# An antibody Fv against a Shewanella metal-binding protein

The target was a metal-binding protein from Shewanella: MTQSVHGHQVMALMLAHGKPLTQDALVSLIAQTFGDSARFHTCSAQGLTAGELIRFLKQKGKFIETEQGLVTLQALICEH

The starting Fv, its residues prefixed H: or L: and numbered sequentially along each chain, was: VH: QITLKESGPTLVKPTQTLTLTCTFSGFSLSNSIVAVSWIRQPPGKALEWLASIIWNVIKIYNPSLKSRLTVTKDTSKNQVVLTMTNMDPVDTATYYCARTVRGRFDYWGQGTLVTVSS VL: DIQMTQSPSSLSTSVGDRVTITCRASQDVNDDLAWYQQKPGKAPKLLIYDADNLESGVASRFSGSGSGTDFTFTISSLQPEDVATYFCQQSDLFSYTFGQGTKLEIK

Predicted starting complex, target first:
Amino acid sequence: MTQSVHGHQVMALMLAHGKPLTQDALVSLIAQTFGDSARFHTCSAQGLTAGELIRFLKQKGKFIETEQGLVTLQALICEH
Amino acid sequence: QITLKESGPTLVKPTQTLTLTCTFSGFSLSNSIVAVSWIRQPPGKALEWLASIIWNVIKIYNPSLKSRLTVTKDTSKNQVVLTMTNMDPVDTATYYCARTVRGRFDYWGQGTLVTVSS
Amino acid sequence: DIQMTQSPSSLSTSVGDRVTITCRASQDVNDDLAWYQQKPGKAPKLLIYDADNLESGVASRFSGSGSGTDFTFTISSLQPEDVATYFCQQSDLFSYTFGQGTKLEIK
Repeated sequence: MTQSVHGHQVMALMLAHGKPLTQDALVSLIAQTFGDSARFHTCSAQGLTAGELIRFLKQKGKFIETEQGLVTLQALICEH
Repeated sequence: QITLKESGPTLVKPTQTLTLTCTFSGFSLSNSIVAVSWIRQPPGKALEWLASIIWNVIKIYNPSLKSRLTVTKDTSKNQVVLTMTNMDPVDTATYYCARTVRGRFDYWGQGTLVTVSS
Repeated sequence: DIQMTQSPSSLSTSVGDRVTITCRASQDVNDDLAWYQQKPGKAPKLLIYDADNLESGVASRFSGSGSGTDFTFTISSLQPEDVATYFCQQSDLFSYTFGQGTKLEIK
């Protein structure tokens, strides 16, 4: 049974990993963790794919882009 | 002071479902940096990671065992529960729970031996 | 799935000797490698993380090195209390796998 996954869970997964993730690695990890057909939501968006969620979170300033990939911060989970 | 302790049955018959509880203290899973993991070790053999729970809700499973495993967390308790279905004698092992930080297991419970036999 | 191969599988040596154990990963794991000590009947104890970082409270005679696929664990001068089995463990992308272990004994 597939339920919508909040984008904060993706950010928490990145924090638990603790090192930069390329976008391809992050998409793969999301699929592995939540399923290939999972949908994602935020406080202001619903029905997102993993790629759409990543783009949305980038636009909201939730990621730091490094040469080795994407990272996030726990403080960014608490912001809306 | 960080502690973890495993509890549950020590003897299970083949085909039955194993349920183990990890009771922990000194840390919280409301912090996304910290997880609780289940690891087992058959007698005289290598450790095998089973599952982890992150941020109370994110569940990660060993792919080779995923169809048999469920990990859950009661948000009101410092307890993580592992359920493993269709037990077989080859699943005889010491089962550990461990605190996990960035993929390493820095605090372990004492372990509980689970024997699967008729 | 990333396989971890340790060498040697067992080792018998003398107090004061330098001990070297190796661990090889089947693919690049960067520096995401930990070393554990396990004494009979006890849970593993984390010694080294991220290939070469000593865990707090761990004796300085223990060290680690390497990156990518080839890693080395060293005890600079073996002590009687170091009799144990030693394991490596990789942590790439939540796919945690352990080496088979190296049993260390004193002659």

All structures and binding effects were computed by a model, not measured.

## Heavy-chain loops and CDR-L3

The first variant, H:I33Y + H:G103L, changed residues in CDR-H1 and CDR-H3 that had no steady contact with the target. It was predicted to improve on the start and became the reference, the best design so far, on which further mutations were made. H:Y33 packed against target L15, and H:L103 against target H17. Burying more of that helix probably helped, though neither mutation could be credited alone.

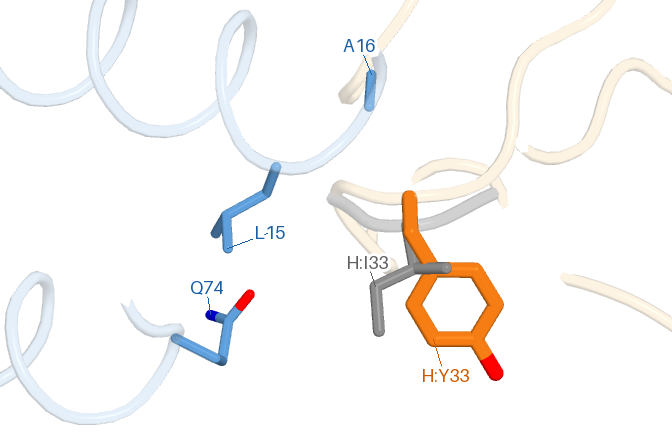
H:I33Y beside target L15, A16 and Q74, with the old side chain gray, the new one orange and target residues blue. Here and below, any dashes link polar atoms that lie close in one sampled model; the text goes by what most predictions agree on, which may be fewer bonds.

H:I60L + L:F94L altered a CDR-H2 residue grazing target L13 and T33, and a CDR-L3 ring lying against target L13, A16, H17 and L29. For this variant, predicted binding stayed about the same, and the reference was kept. H:L60 rested on target T33, L:L94 retained the ring's partners, and H:L103 reached target K19. An aromatic ring at L:94 therefore seemed dispensable.

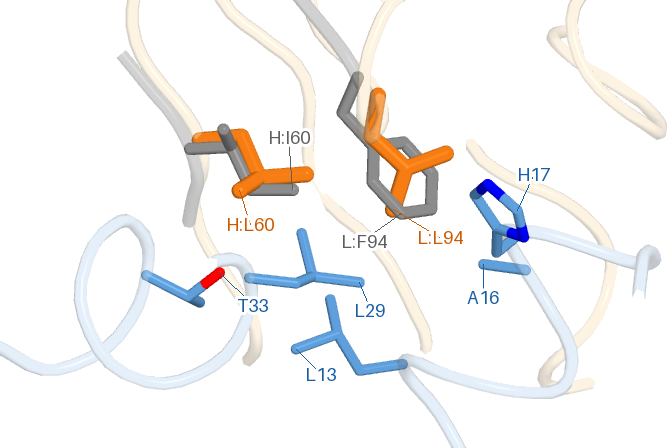
L:F94L and H:I60L with target L13, A16, H17, L29 and T33.

H:I58V trimmed a CDR-H2 side chain that touched target Q9 and F34. Computed binding was weaker. Valine kept both partners, although H:S32 lost target L15. Isoleucine's extra carbon may have filled the space more snugly.

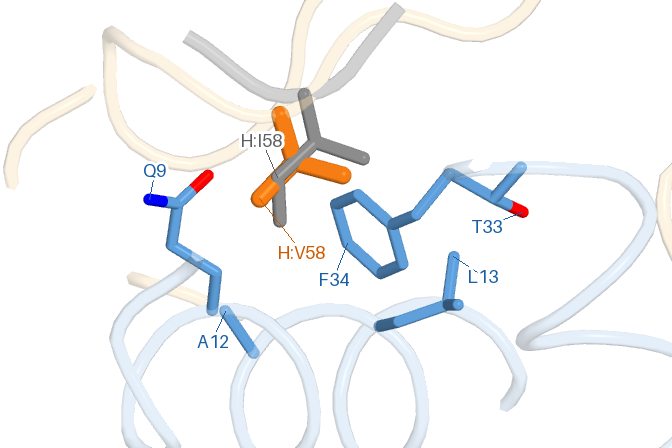
H:I58V among target Q9, A12, L13, T33 and F34.

L:F94N placed a small amide where the ring had met target L13, A16, H17 and L29. The model estimated that it diminished binding. L:N94 held only target L29, and new contacts from L:L93 to target S28 and L29 and from H:L103 to target K19 did not compensate. This largely nonpolar patch apparently preferred a hydrophobic partner.

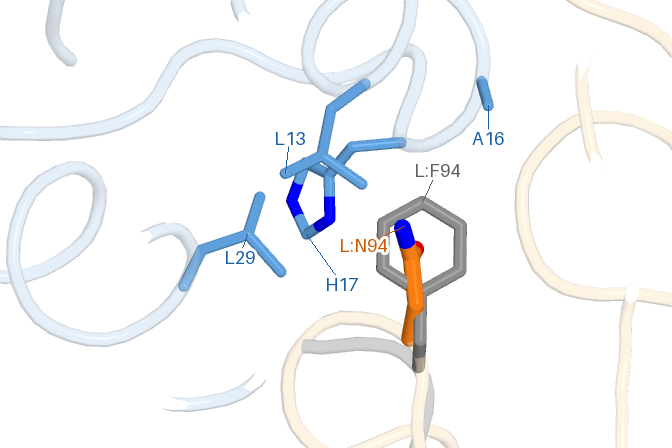
L:F94N facing target L13, A16, H17 and L29.

## Around target K19 and the flanking helices

L:D50Y + L:L93T replaced a CDR-L2 aspartate salt-bridged to target K19 and a CDR-L3 leucine skimming target H17, L21, A25, S28, L29 and Q32. If made, these mutations would be expected to compromise binding. L:Y50 leaned against the lysine, L:T93 had no lasting contact, and H:S32 lost target L15. The missing charge pair was a plausible cause, but the mutations were not separated.

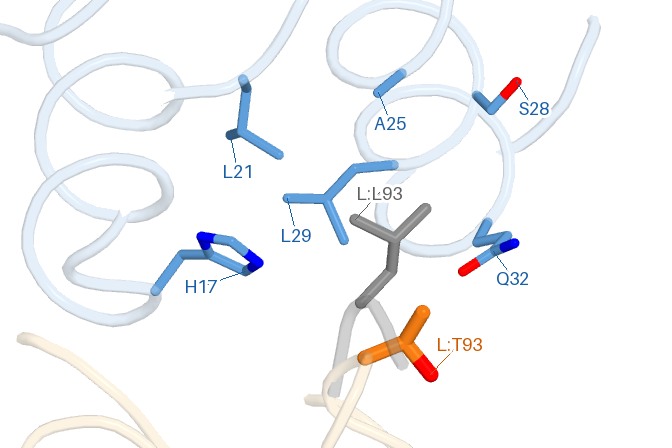
L:L93T near target H17, L21, A25, S28, L29 and Q32.

L:D50Q changed only the aspartate paired with target K19. Judged against the reference, its modelled hold was looser. Glutamine merely brushed the lysine, suggesting that a neutral polar group could not replace the negative charge here.

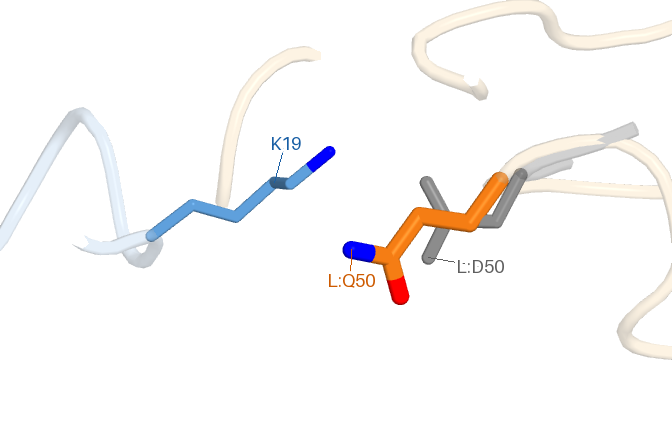
L:D50Q beside target K19.

H:I54L + L:L93R changed a CDR-H2 residue resting on target A16 and the leucine lightly touching the patch around target A25 and L29. The prediction was a large regression from the reference. The model could not place this Fv reliably, so no contacts explained the result. Altered branching at H:54 or added positive charge at L:93 might have been responsible.

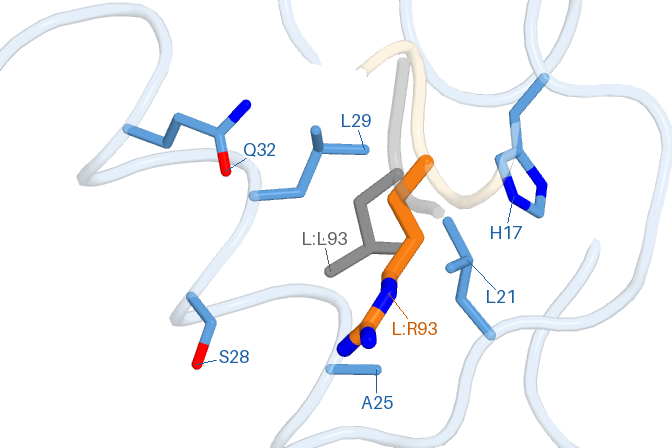
L:L93R with target H17, L21, A25, S28, L29 and Q32.

H:V57L + L:D50G enlarged a CDR-H2 residue touching target Q9 and removed a side chain paired with target K19. For this variant, predicted binding deteriorated. H:L57 still met target Q9, whereas L:G50 made no stable contact. As with L:D50Q, the lost salt bridge was the likelier cause.

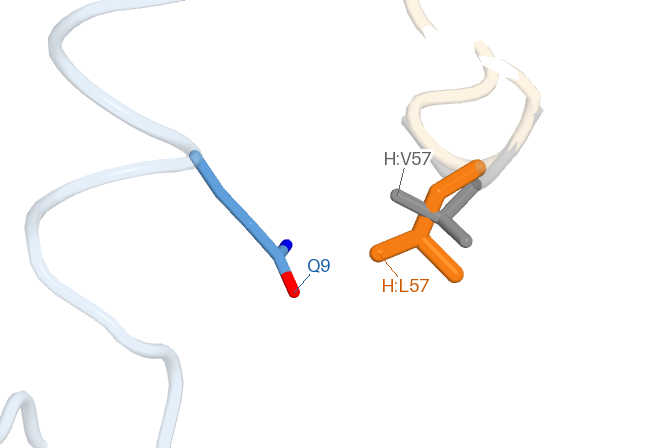
H:V57L beside target Q9.

L:D31W + L:F94Y replaced a CDR-L1 aspartate salt-bridged to target K19 and added a hydroxyl to the ring on target L13, A16, H17 and L29. Computed binding was far weaker, and no trustworthy arrangement of the complex emerged. Trading a charge for a bulky indole could have been costly, as could burying a hydroxyl, but both remained conjecture.

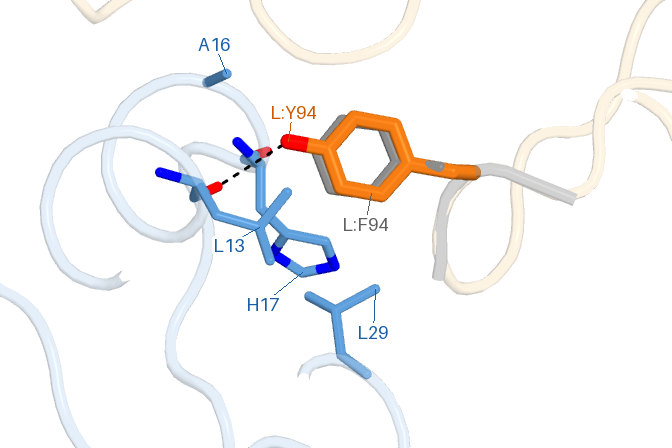
L:F94Y with target L13, A16, H17 and L29.

H:I60N + L:D31S changed the isoleucine grazing target L13 and T33, along with the same CDR-L1 partner of target K19. The model estimated that the pair reduced binding. H:N60 hydrogen-bonded to target T33 and L:L93 settled on target L29, but L:S31 scarcely reached the lysine. Losing that polar interaction may have outweighed the new hydrogen bond, which itself had to compete with water.

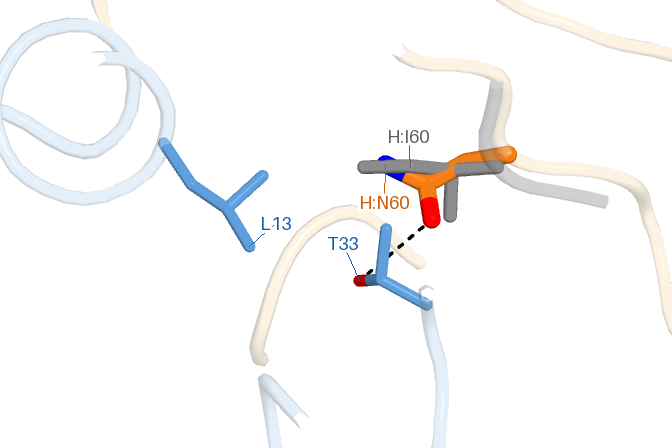
H:I60N near target L13 and T33.

## The first and third CDRs of each chain

H:S32M replaced a CDR-H1 serine that touched target A12 and L15 and hydrogen-bonded to target Q74. If made, it would be expected to improve binding, and it was carried into the reference. Methionine kept target A12 and L15 and extended to target I77. The added nonpolar packing apparently outweighed losing both the hydrogen bond and the contact between H:V57 and target Q9.

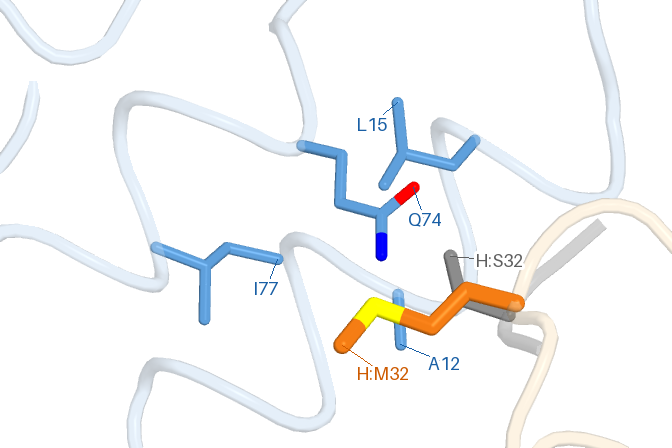
H:S32M among target A12, L15, Q74 and I77.

L:F94T substituted a short, polar side chain for the ring covering target L13, A16, H17 and L29. Against the new reference, its predicted hold was much looser. Threonine left that patch to contact and hydrogen-bond with target Q32. CDR-H1 also gained contacts, including backbone hydrogen bonds from H:S30 to target Q74 and from H:M32 to target A16. The Fv may have shifted, with new polar bonds failing to replace the hydrophobic packing.

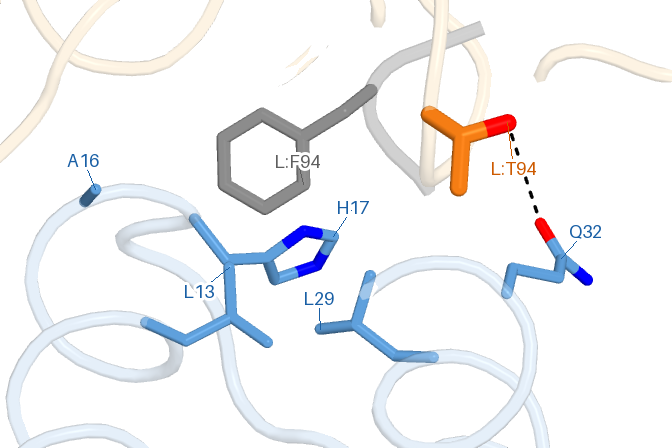
L:F94T with target L13, A16, H17, L29 and Q32.

L:D31N turned an aspartate salt-bridged to target K19 into its neutral amide. The prediction was essentially no change from the reference, which was retained. Asparagine hydrogen-bonded to the lysine, suggesting that L:31 could do without its charge if a polar link survived.

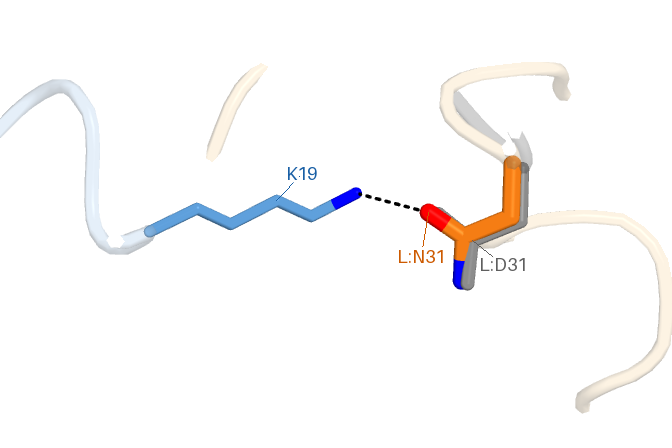
L:D31N beside target K19.

H:N31T + H:R102L changed a CDR-H1 residue with no regular target contact and a CDR-H3 arginine lying against target G18. For this variant, predicted binding improved, and both mutations joined the reference. H:T31 still lacked a steady partner, H:L102 only skimmed target L15 through G18, and H:V57 regained target Q9. These contacts explained little. Removing a positive charge near target K19 may have helped, but no variant isolated that effect.

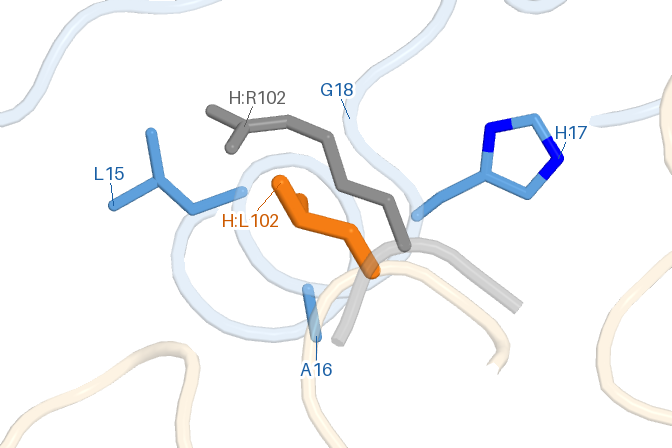
H:R102L along target L15, A16, H17 and G18.

## The heavy chain along the target's H8–H17 helix

H:Y33I + H:I58G reverted the tyrosine now touching target L15 and A16 and deleted the side chain on target Q9 and F34. Computed binding was much weaker. H:I33 kept the tyrosine's partners, but H:G58 only grazed target T33, and H:M32 lost target A12, L15 and I77. H:V57 picked up target A12 and L13, and H:L103 target K19. Given the H:I58V result, a gap at H:58 plausibly unseated the heavy chain, although the reversion could have contributed.

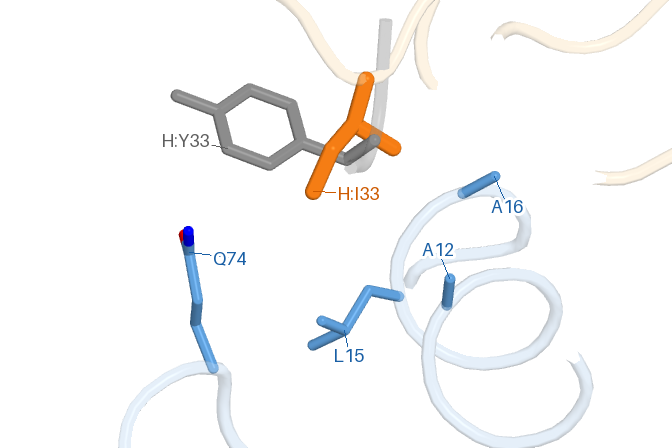
H:Y33I near target A12, L15, A16 and Q74.

H:L103F + L:L93I changed the leucine against target H17 and the one lightly touching target H17, L21, A25, L29 and Q32. The model estimated that binding fell sharply. It found no dependable binding geometry, leaving the cause unresolved. Both replacements were hydrophobic, so size or shape may have mattered.

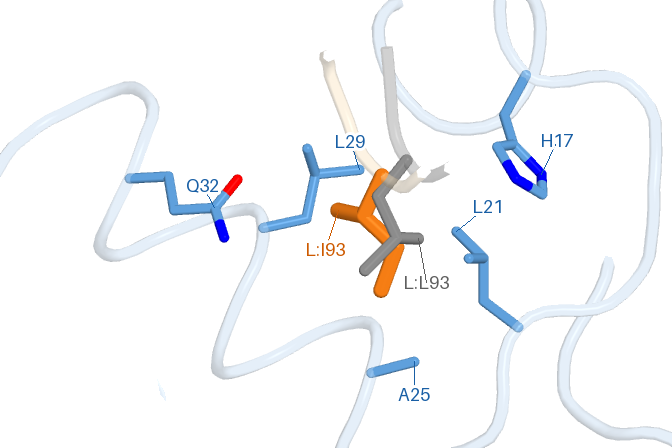
L:L93I, laid onto the earlier design's pose, with target H17, L21, A25, L29 and Q32.

H:W55P + L:D32S replaced the CDR-H2 tryptophan spanning target H8, Q9 and A12, and a CDR-L1 aspartate packed against and salt-bridged to target K19. If made, the pair would be expected to compromise binding severely. Proline had no persistent contact, while serine hydrogen-bonded to the lysine. H:M32, H:Y33 and H:V57 also lost target I77, L15 and Q9, respectively. Removing the broad indole and constraining the loop probably disturbed neighboring packing, though the lost charge may have shared the blame.

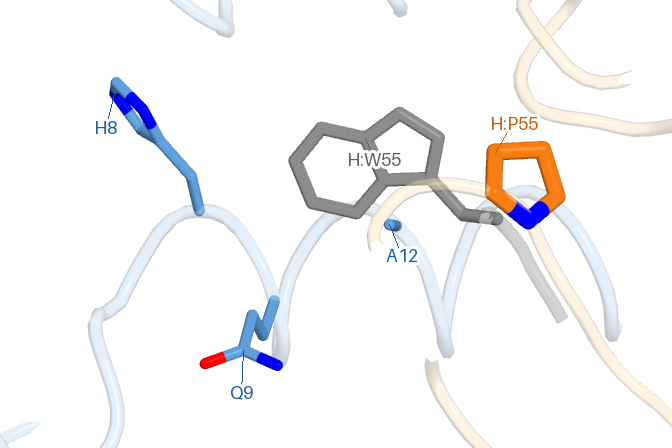
H:W55P beside target H8, Q9 and A12.

## The whole interface

The best design carried H:N31T + H:S32M + H:I33Y + H:R102L + H:G103L and an unchanged light chain: VH: QITLKESGPTLVKPTQTLTLTCTFSGFSLSTMYVAVSWIRQPPGKALEWLASIIWNVIKIYNPSLKSRLTVTKDTSKNQVVLTMTNMDPVDTATYYCARTVLLRFDYWGQGTLVTVSS VL: DIQMTQSPSSLSTSVGDRVTITCRASQDVNDDLAWYQQKPGKAPKLLIYDADNLESGVASRFSGSGSGTDFTFTISSLQPEDVATYFCQQSDLFSYTFGQGTKLEIK

It was predicted to bind far better than the start, with moderate confidence in the modelled interface.

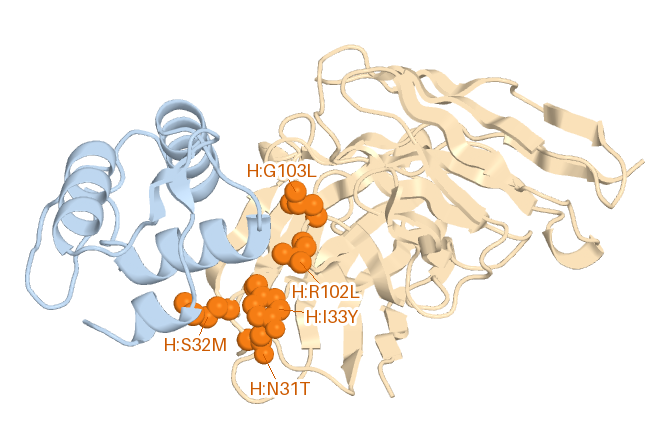
The final complex, with the target pale blue, the binder pale orange and side chains differing from the start as orange spheres.

The predictions favored hydrophobic coverage of the target's helices. This meant methionine at H:32 reaching target A12, L15 and I77, isoleucine at H:58 against target Q9 and F34, and phenylalanine or leucine at L:94 over target L13, A16, H17 and L29. H:Y33, H:I54, H:W55 and H:L103 completed that surface, although they, like the favored H:T31 and H:L102, were only tested in paired mutations.

Around the target's loop residue K19, the predictions favored the aspartates at L:31, L:32 and L:50. The case for negative charge was clearest at L:50, whereas L:31 tolerated asparagine. They argued against shortening H:58, neutralizing L:50 or placing small polar residues at L:94, even where new hydrogen bonds appeared in exchange.